# Reading a nanobody interface with a DUF4258 protein

Our starting design was a nanobody, modelled against a DUF4258 domain-containing protein from Gammaproteobacteria. Structures and outcomes alike came from computed predictions, not from laboratory measurements.

The target sequence: MSKSEPLTIAEFPLTAKSAKRILRDLAENHTGRVKFSKHARERLEERDITIQQVLCVLKSTSNRFHEGPYQTERGDWKMNVEGIASGESIRVPLTLKRHEDDPQIFIITVINI

The starting nanobody: EVQLVESGGGLVQPGGSLRLSCAASGFTFSSYDFGWFRQAPGQEREFVALILNIGNTQDYEDSAKGRFTISRDNAKNTVYLQMNSLKPEDTGVYFCAADEDTSGGSEDYEYWGQGTQVTVSS

Modelled complex:
């Protein structure tokens, strides 16, 4: 595939437009880079939300940034992404982490809205 | 030195209310996410509520939803848990926890308070 390498965080400050593009690339082409905390996995089970639904929100061209991207003191980027997947409206707070030019998405939690 | 100090626990009758406070110091309060956890004797510590530093976003375990409200006051460096309609099963030690990046999981919160006892009994 022509997209064998993930998109990286190349600008400062990270804009919502660029963040959306990176999230879509990672969720669509590099799904192993989308990590779920233990807390997030517990909430998914409790709320009957699937990992696939979360990925659909991250990939969606119609998702919205409720807040962010917002840089942490460690230099990562926090954001709240909202969207609809399988008729469920969900909010997905996450951190886009920079690991030596190897970006990863860490899902903090998943909330029905 | 980082400190999280819980207060406001006590003995209350079923249906009653309590407001827990968590006073934080030693770090930039507004940069941190906060959670409340509780632990009954012989049980694992369980998630109660979470408040993020972005969007004033809150999350609750299902049994607390509609009864408990987590909030934060950045000017006072304090997190609150308003607990209404308390039930005997809410009994336990309530801990405040803080983490700049909770994406590592709830068990990996960076800082923890010492806990405050809540007892719901007639």
């Amino acid at each position: 595939m022509s997209k064998s390498e993930p998109l990286t965080i190349a600008e400062f400050p990270l804009t919502a437009k660029s963040a959306k593009r990176i999230l879509r690339d990672l969720a669509e082409n590099h799904t192993g880079r989308v990590k779920f905390s233990k807390h997030a996995r517990e909430r998914l089970e409790e709320r009957d939300i699937t990992i696939q639904q979360v990925l659909c929100v991250l990939k969606s061209t119609s998702n919205r940034f409720h807040e962010g991207p917002y840089q942490t003191e460690r230099g990562d980027w926090k954001m709240n992404v909202e969207g609809i997947a399988s008729g469920e409206s969900i909010r997905v707070p996450l951190t886009l982490k920079r690991h030596e030019d190897d970006p990863q998405i860490f899902i903090i939690t998943v909330i029905n809205i | 030195e980082v400190q999280l100090v819980e207060s406001g626990g006590g003995l209350v009758q079923p249906g009653g209310s309590l407001r827990l406070s968590c006073a934080a110091s030693g770090f930039t309060f507004s940069s941190y996410d906060f959670g409340w956890f509780r632990q009954a004797p012989g049980q694992e510590r369980e998630f109660v509520a979470l408040i993020l530093n972005i969007g004033n976003t809150q999350d609750y375990e299902d049994s607390a939803k509609g009864r408990f409200t987590i909030s934060r006051d950045n000017a006072k460096n304090t997190v609150y848990l308003q607990m209404n309609s308390l039930k005997p099963e809410d009994t336990g030690v309530y801990f405040c926890a803080a983490d700049e990046d909770t994406s590592g999981g709830s068990e990996d919160y960076e800082y923890w308070g010492q806990g405050t006892q809540v007892t719901v009994s007639s």

Let's see how it sat, numbering each chain sequentially rather than by an antibody scheme. The binder's CDR2 lay across the target's strands, with L52 against target P93 and I54 among target E67, Y70, K78, M79 and N80. Binder D33 and N53 both reached target K78. On the helical side, binder F47 rested on target H39, and binder D59 paired with target R47. CDR3 ran past target E73, T95 and K97.

Each design was built on, and compared with, the best one so far, which we'll call the template.

## G104→I

We begin in CDR3, where G104→I was predicted to be harmless. The glycine had grazed target S37, while isoleucine leaned on target K97. That new contact brought no clear benefit, so the starting design remained the template.

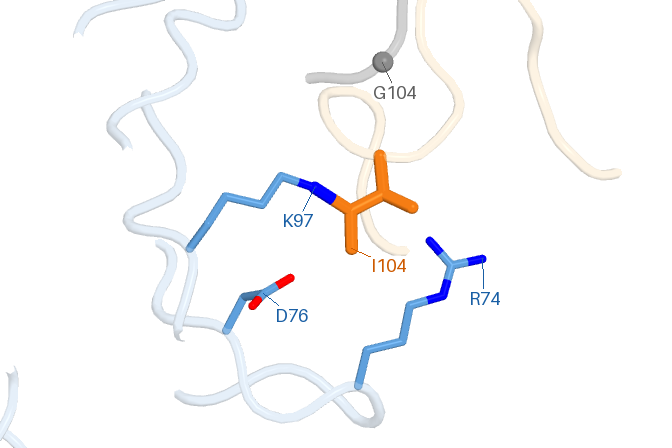
G104→I near target R74, D76 and K97, with the old binder laid onto the new pose, the old residue in gray, the new in orange and the target's in blue. In every panel, a dashed line is a polar contact in that particular model; a bond that most other predictions lack is treated as absent in the text.

## D59→N

With D59→N in CDR2, the modelled interaction got weaker. Aspartate had formed a salt bridge with target R47, hydrogen-bonded to T109 and rested against I111. The asparagine design could not be placed reliably. Since asparagine keeps roughly the shape and drops the charge, charge was the likely issue.

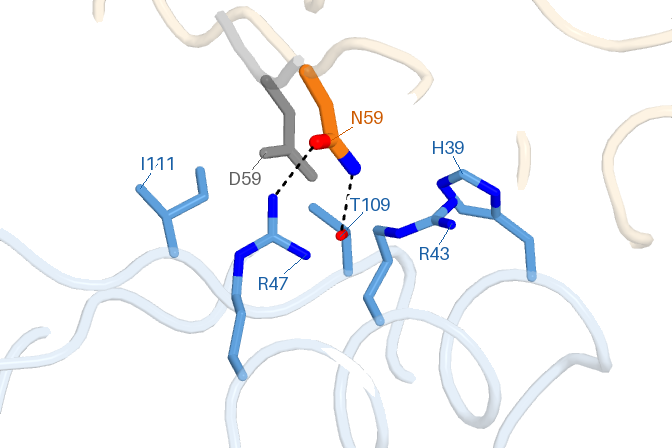
D59→N among target H39, R43, R47, T109 and I111.

## N56→D

N56→D left the modelled interaction about the same. Neither residue kept a lasting contact with the target, so the added charge in CDR2 apparently had no partner. The template kept N56.

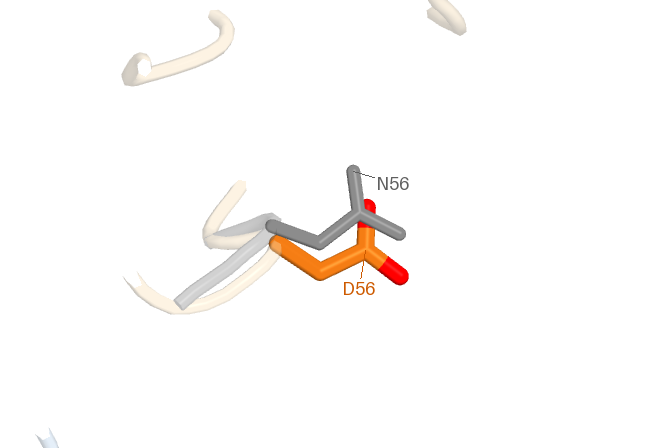
N56→D, with no target residue near enough to draw.

## D59→S

Back at position 59, D59→S was predicted to destabilize the complex, and no dependable pose emerged. Serine can form hydrogen bonds, but it is short and neutral, probably a poor substitute for a carboxylate facing target R47.

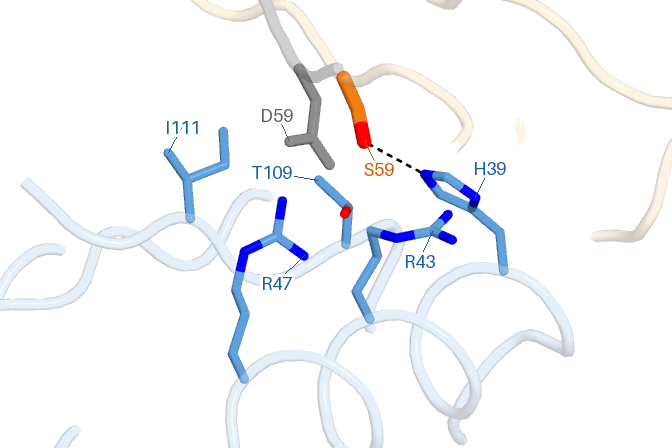
D59→S beside target R47, T109 and I111.

## L52→S

The CDR2 mutation L52→S was predicted to be harmful. Leucine had covered the nonpolar ring of target P93, and with serine the binder's placement became uncertain. A small polar group presumably could not supply that hydrophobic contact.

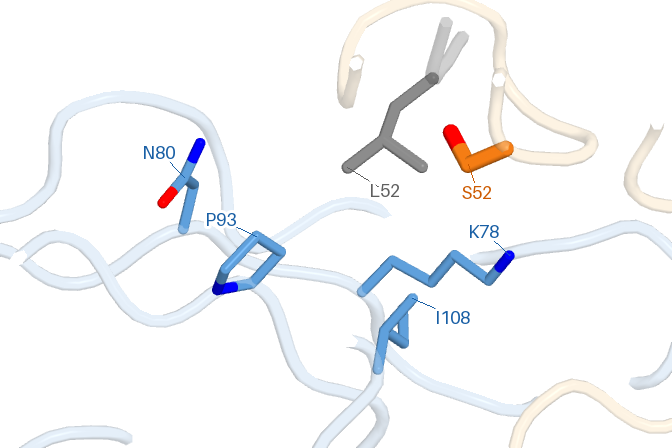
L52→S with target K78, N80, P93 and I108.

## L50→N + N56→H + E100→D

Together, L50→N + N56→H + E100→D weakened the modelled interaction. In the template, L50 had brushed target H39, N56 had no regular partner, and E100 had hydrogen-bonded to the backbone of target E73 and, through its own backbone, to target K78. The new design gave no trustworthy pose, and we cannot assign the loss to any one mutation.

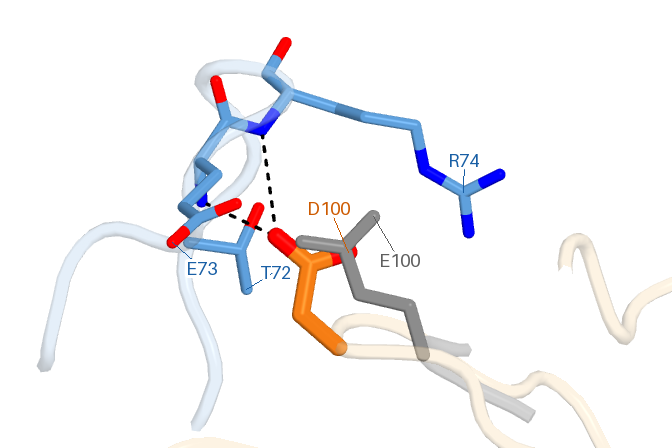
E100→D near target T72, E73 and R74.

## I54→V

I54→V made little difference to the prediction. Valine, one carbon smaller, stayed against target Y70 and K78 but let go of E67, M79 and N80. Elsewhere, binder S103 gained a hydrogen bond to target T95. A smaller branched hydrophobe seemed sufficient, though the template retained isoleucine.

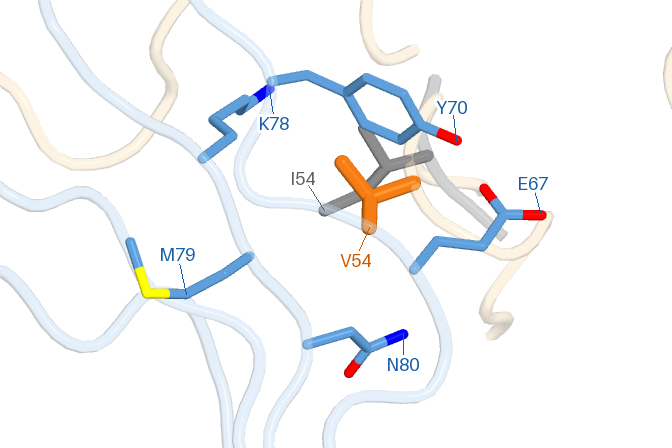
I54→V among target E67, Y70, K78, M79 and N80.

## I54→G + T57→Y + S106→D

The combination I54→G + T57→Y + S106→D was predicted to destabilize the complex, leaving its geometry unresolved. Glycine removed the side chain that lay on the target's strands, tyrosine replaced a small hydrogen-bonding partner of target N80, and aspartate put a charge where serine had skimmed target H39. Any of these might have contributed.

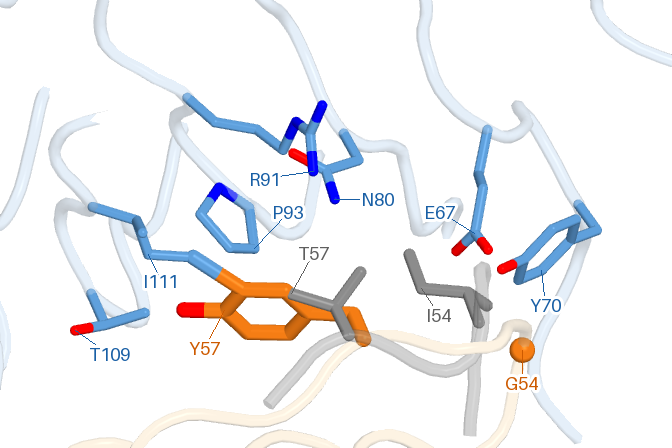
T57→Y and I54→G with target E67, Y70, N80, R91 and P93.

## L52→F + I54→L + G104→Y

For L52→F + I54→L + G104→Y, the modelled interaction came out weaker, with no reliable pose to inspect. The mutations enlarged the residue on target P93, changed the branching beside target Y70 and added a ring to CDR3. Perhaps shape mattered as well as hydrophobicity, but this design did not separate the effects.

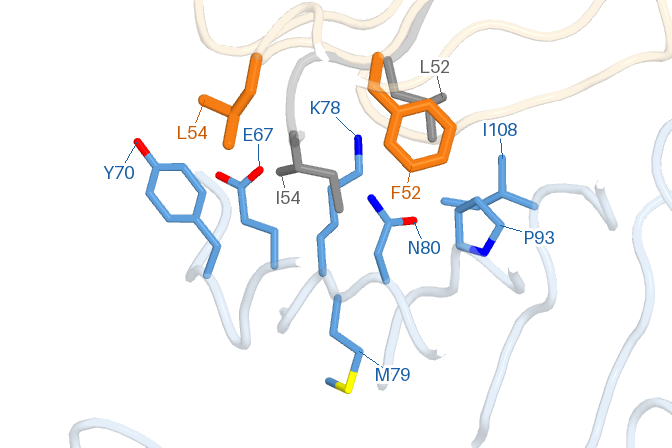
I54→L and L52→F laid onto the earlier design's pose, near target Y70, K78, N80 and P93.

## D59→T

D59→T was predicted to be harmful, and the binder again lacked a convincing placement. Threonine, like asparagine and serine, is polar but cannot form a salt bridge to target R47. Taken together, these substitutions pointed to a need for the negative charge.

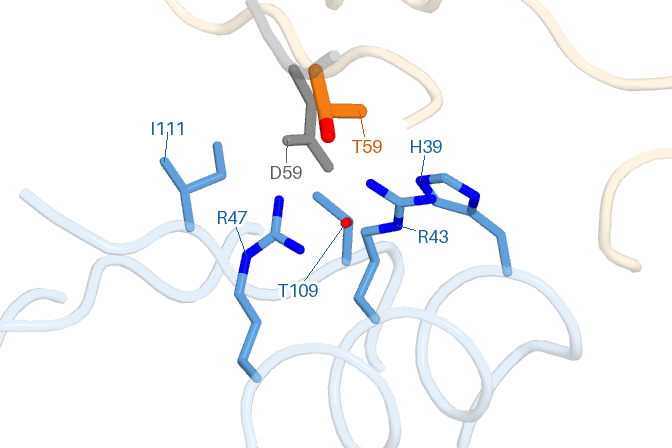
D59→T next to target R43, R47, T109 and I111.

## N53→Y

In CDR2, N53→Y was predicted to be harmless. Asparagine's hydrogen bond to target K78 gave way to tyrosine lying against the same lysine, apparently an even trade. Our template was still the starting design.

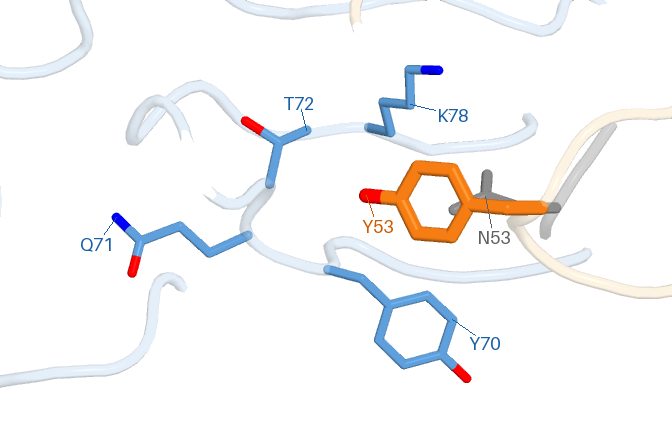
N53→Y alongside target Y70, Q71, T72 and K78.

## T102→G

With T102→G in CDR3, the modelled interaction got stronger, and this design became the template. Threonine had only grazed target I108, and glycine made no persistent contact. Next door, however, binder D101 lost both a hydrogen bond to target T95 and its proximity to the like-charged target D76. Glycine's flexibility may have let the loop ease that repulsion.

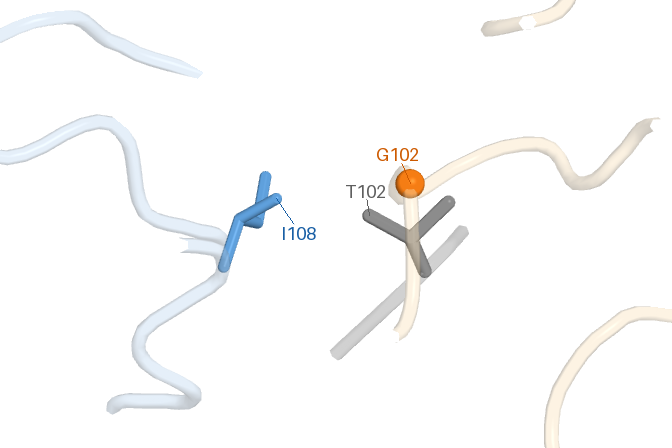
T102→G near target I108.

## D99→R

D99→R was predicted to stabilize the complex and was carried forward. Aspartate had lacked a consistent partner, and arginine merely brushed target S37, which explained little.

But look along the loop: binder D108 now lay against target K38 and hydrogen-bonded to the backbone of H39. Meanwhile, binder T28 lost a hydrogen bond to target E73, I54 came off target N80, and E110 lost a salt bridge to target R74. The charge reversal may have acted indirectly, by rearranging CDR3.

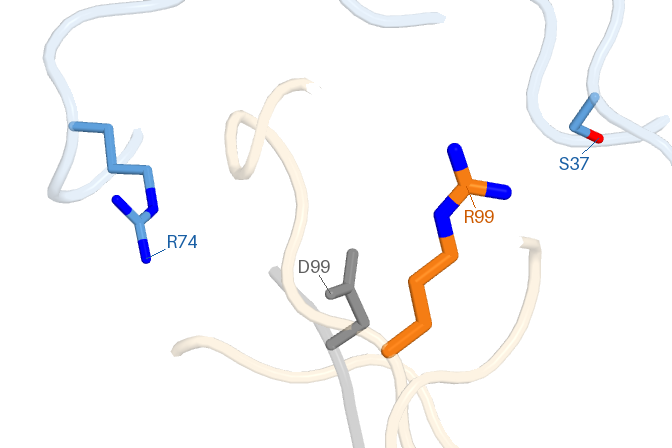
D99→R with target S37 and R74.

## T28→R

Over in CDR1, T28→R left the modelled interaction essentially unchanged. Threonine had scarcely reached target E73, whereas arginine lay against it and formed a salt bridge. The cost of desolvating and ordering a long charged side chain may have offset the attraction. The mutation was not kept.

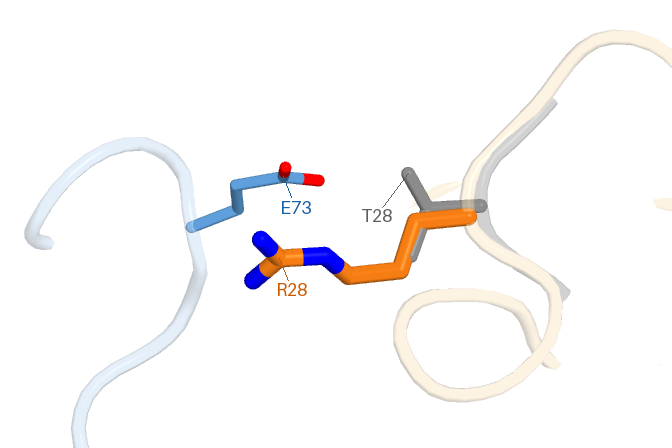
T28→R beside target E73.

## N53→R

N53→R made the modelled interaction far weaker. The hydrogen bond to target K78 disappeared, arginine settled against target Y70, and binder D108 came away from target K38. Remember that tyrosine had been tolerated here on an earlier template, also without that hydrogen bond. A positive charge beside K78 was therefore a likelier cause than bulk or the missing bond.

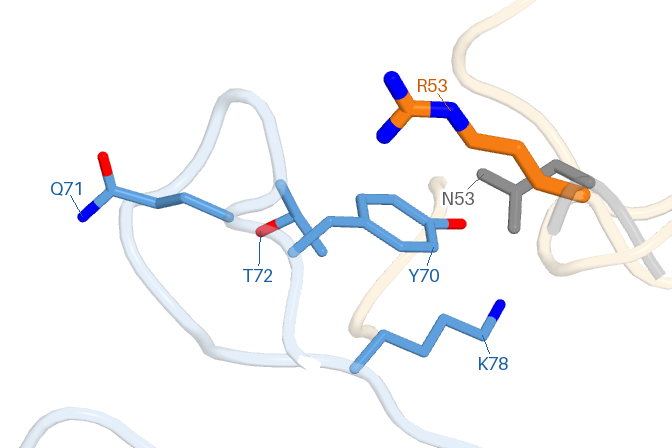
N53→R near target Y70, Q71, T72 and K78.

## E100→D + G105→Y + E107→D

The CDR3 combination E100→D + G105→Y + E107→D was predicted to be helpful and became the template. Position 100 gave up the salt bridge it had by then formed with target R74, and Y105 made only glancing contact with target K97, where glycine had had no steady partner.

Position 107 changed most. Glutamate had held no lasting contact, but aspartate nestled against target S37 and K38, hydrogen-bonded to the K38 backbone and formed a salt bridge with R41. Binder D108 gained a salt bridge to target K38 while losing its hydrogen bond to H39. Acids meeting this basic helix plausibly explained the gain, although no design isolated these mutations.

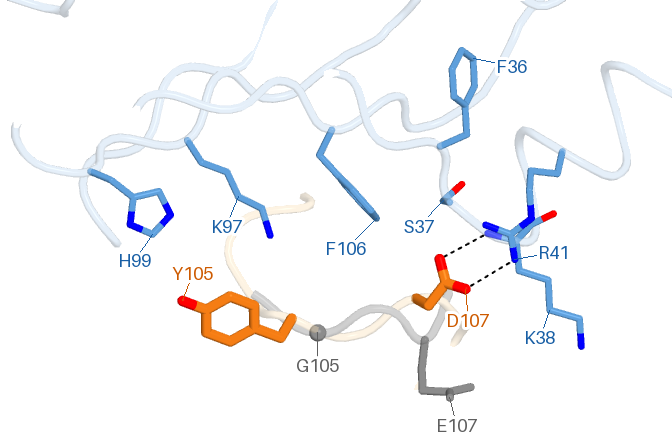
E107→D and G105→Y with target S37, K38, R41 and K97.

## L50→R

L50→R was predicted to destabilize the complex severely and was not kept. In this template, the CDR2 leucine sat against target H39 and T109. With arginine, no credible pose emerged, perhaps because a long, charged side chain could not be accommodated in that space.

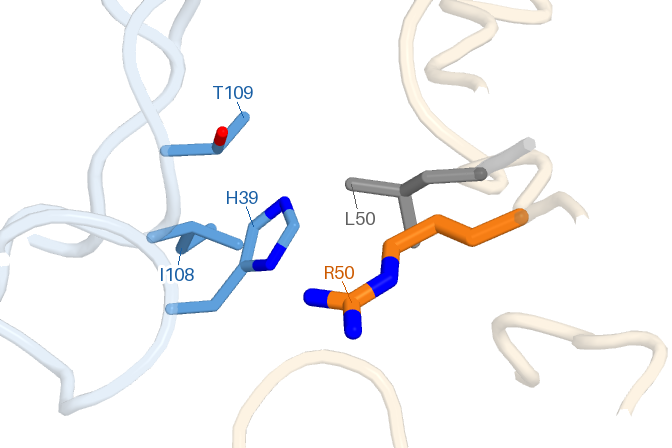
L50→R among target H39, I108 and T109.

## T102→G + D99→R + E100→D + G105→Y + E107→D

The best design overall carried these five mutations, all in CDR3. Its modelled interaction was far stronger than the starting design's, although confidence in the predicted interface was moderate.

Its sequence: EVQLVESGGGLVQPGGSLRLSCAASGFTFSSYDFGWFRQAPGQEREFVALILNIGNTQDYEDSAKGRFTISRDNAKNTVYLQMNSLKPEDTGVYFCAARDDGSGYSDDYEYWGQGTQVTVSS

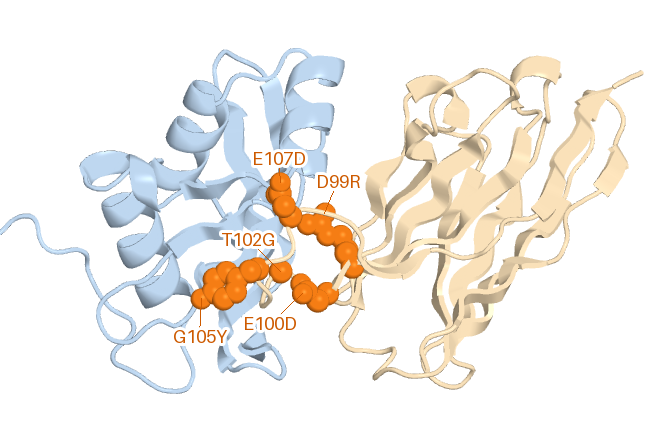
The whole final complex, with the target in pale blue, the binder in pale orange and the side chains that differ from the start as orange spheres.

So what did this target want from a binder? In CDR2, the predictions favored aspartate at 59, facing target R47, and leucines at 50 and 52, against target H39, T109 and P93. Position 54 accepted isoleucine or valine beside target Y70, and position 53 accepted neutral asparagine or tyrosine beside target K78. Binder D33 also paired with K78, though it was never varied.

In CDR3, they favored glycine at 102 and arginine at 99, probably for the loop's shape, along with the combination that brought aspartates 107 and 108 to target R41 and K38.

They argued against neutral polar residues at 59, serine at 52 and, most strongly, arginine at 50 or 53. Broadly, the predictions favored a binder that met the target's basic residues with acids and kept well-fitted hydrophobic side chains in CDR2.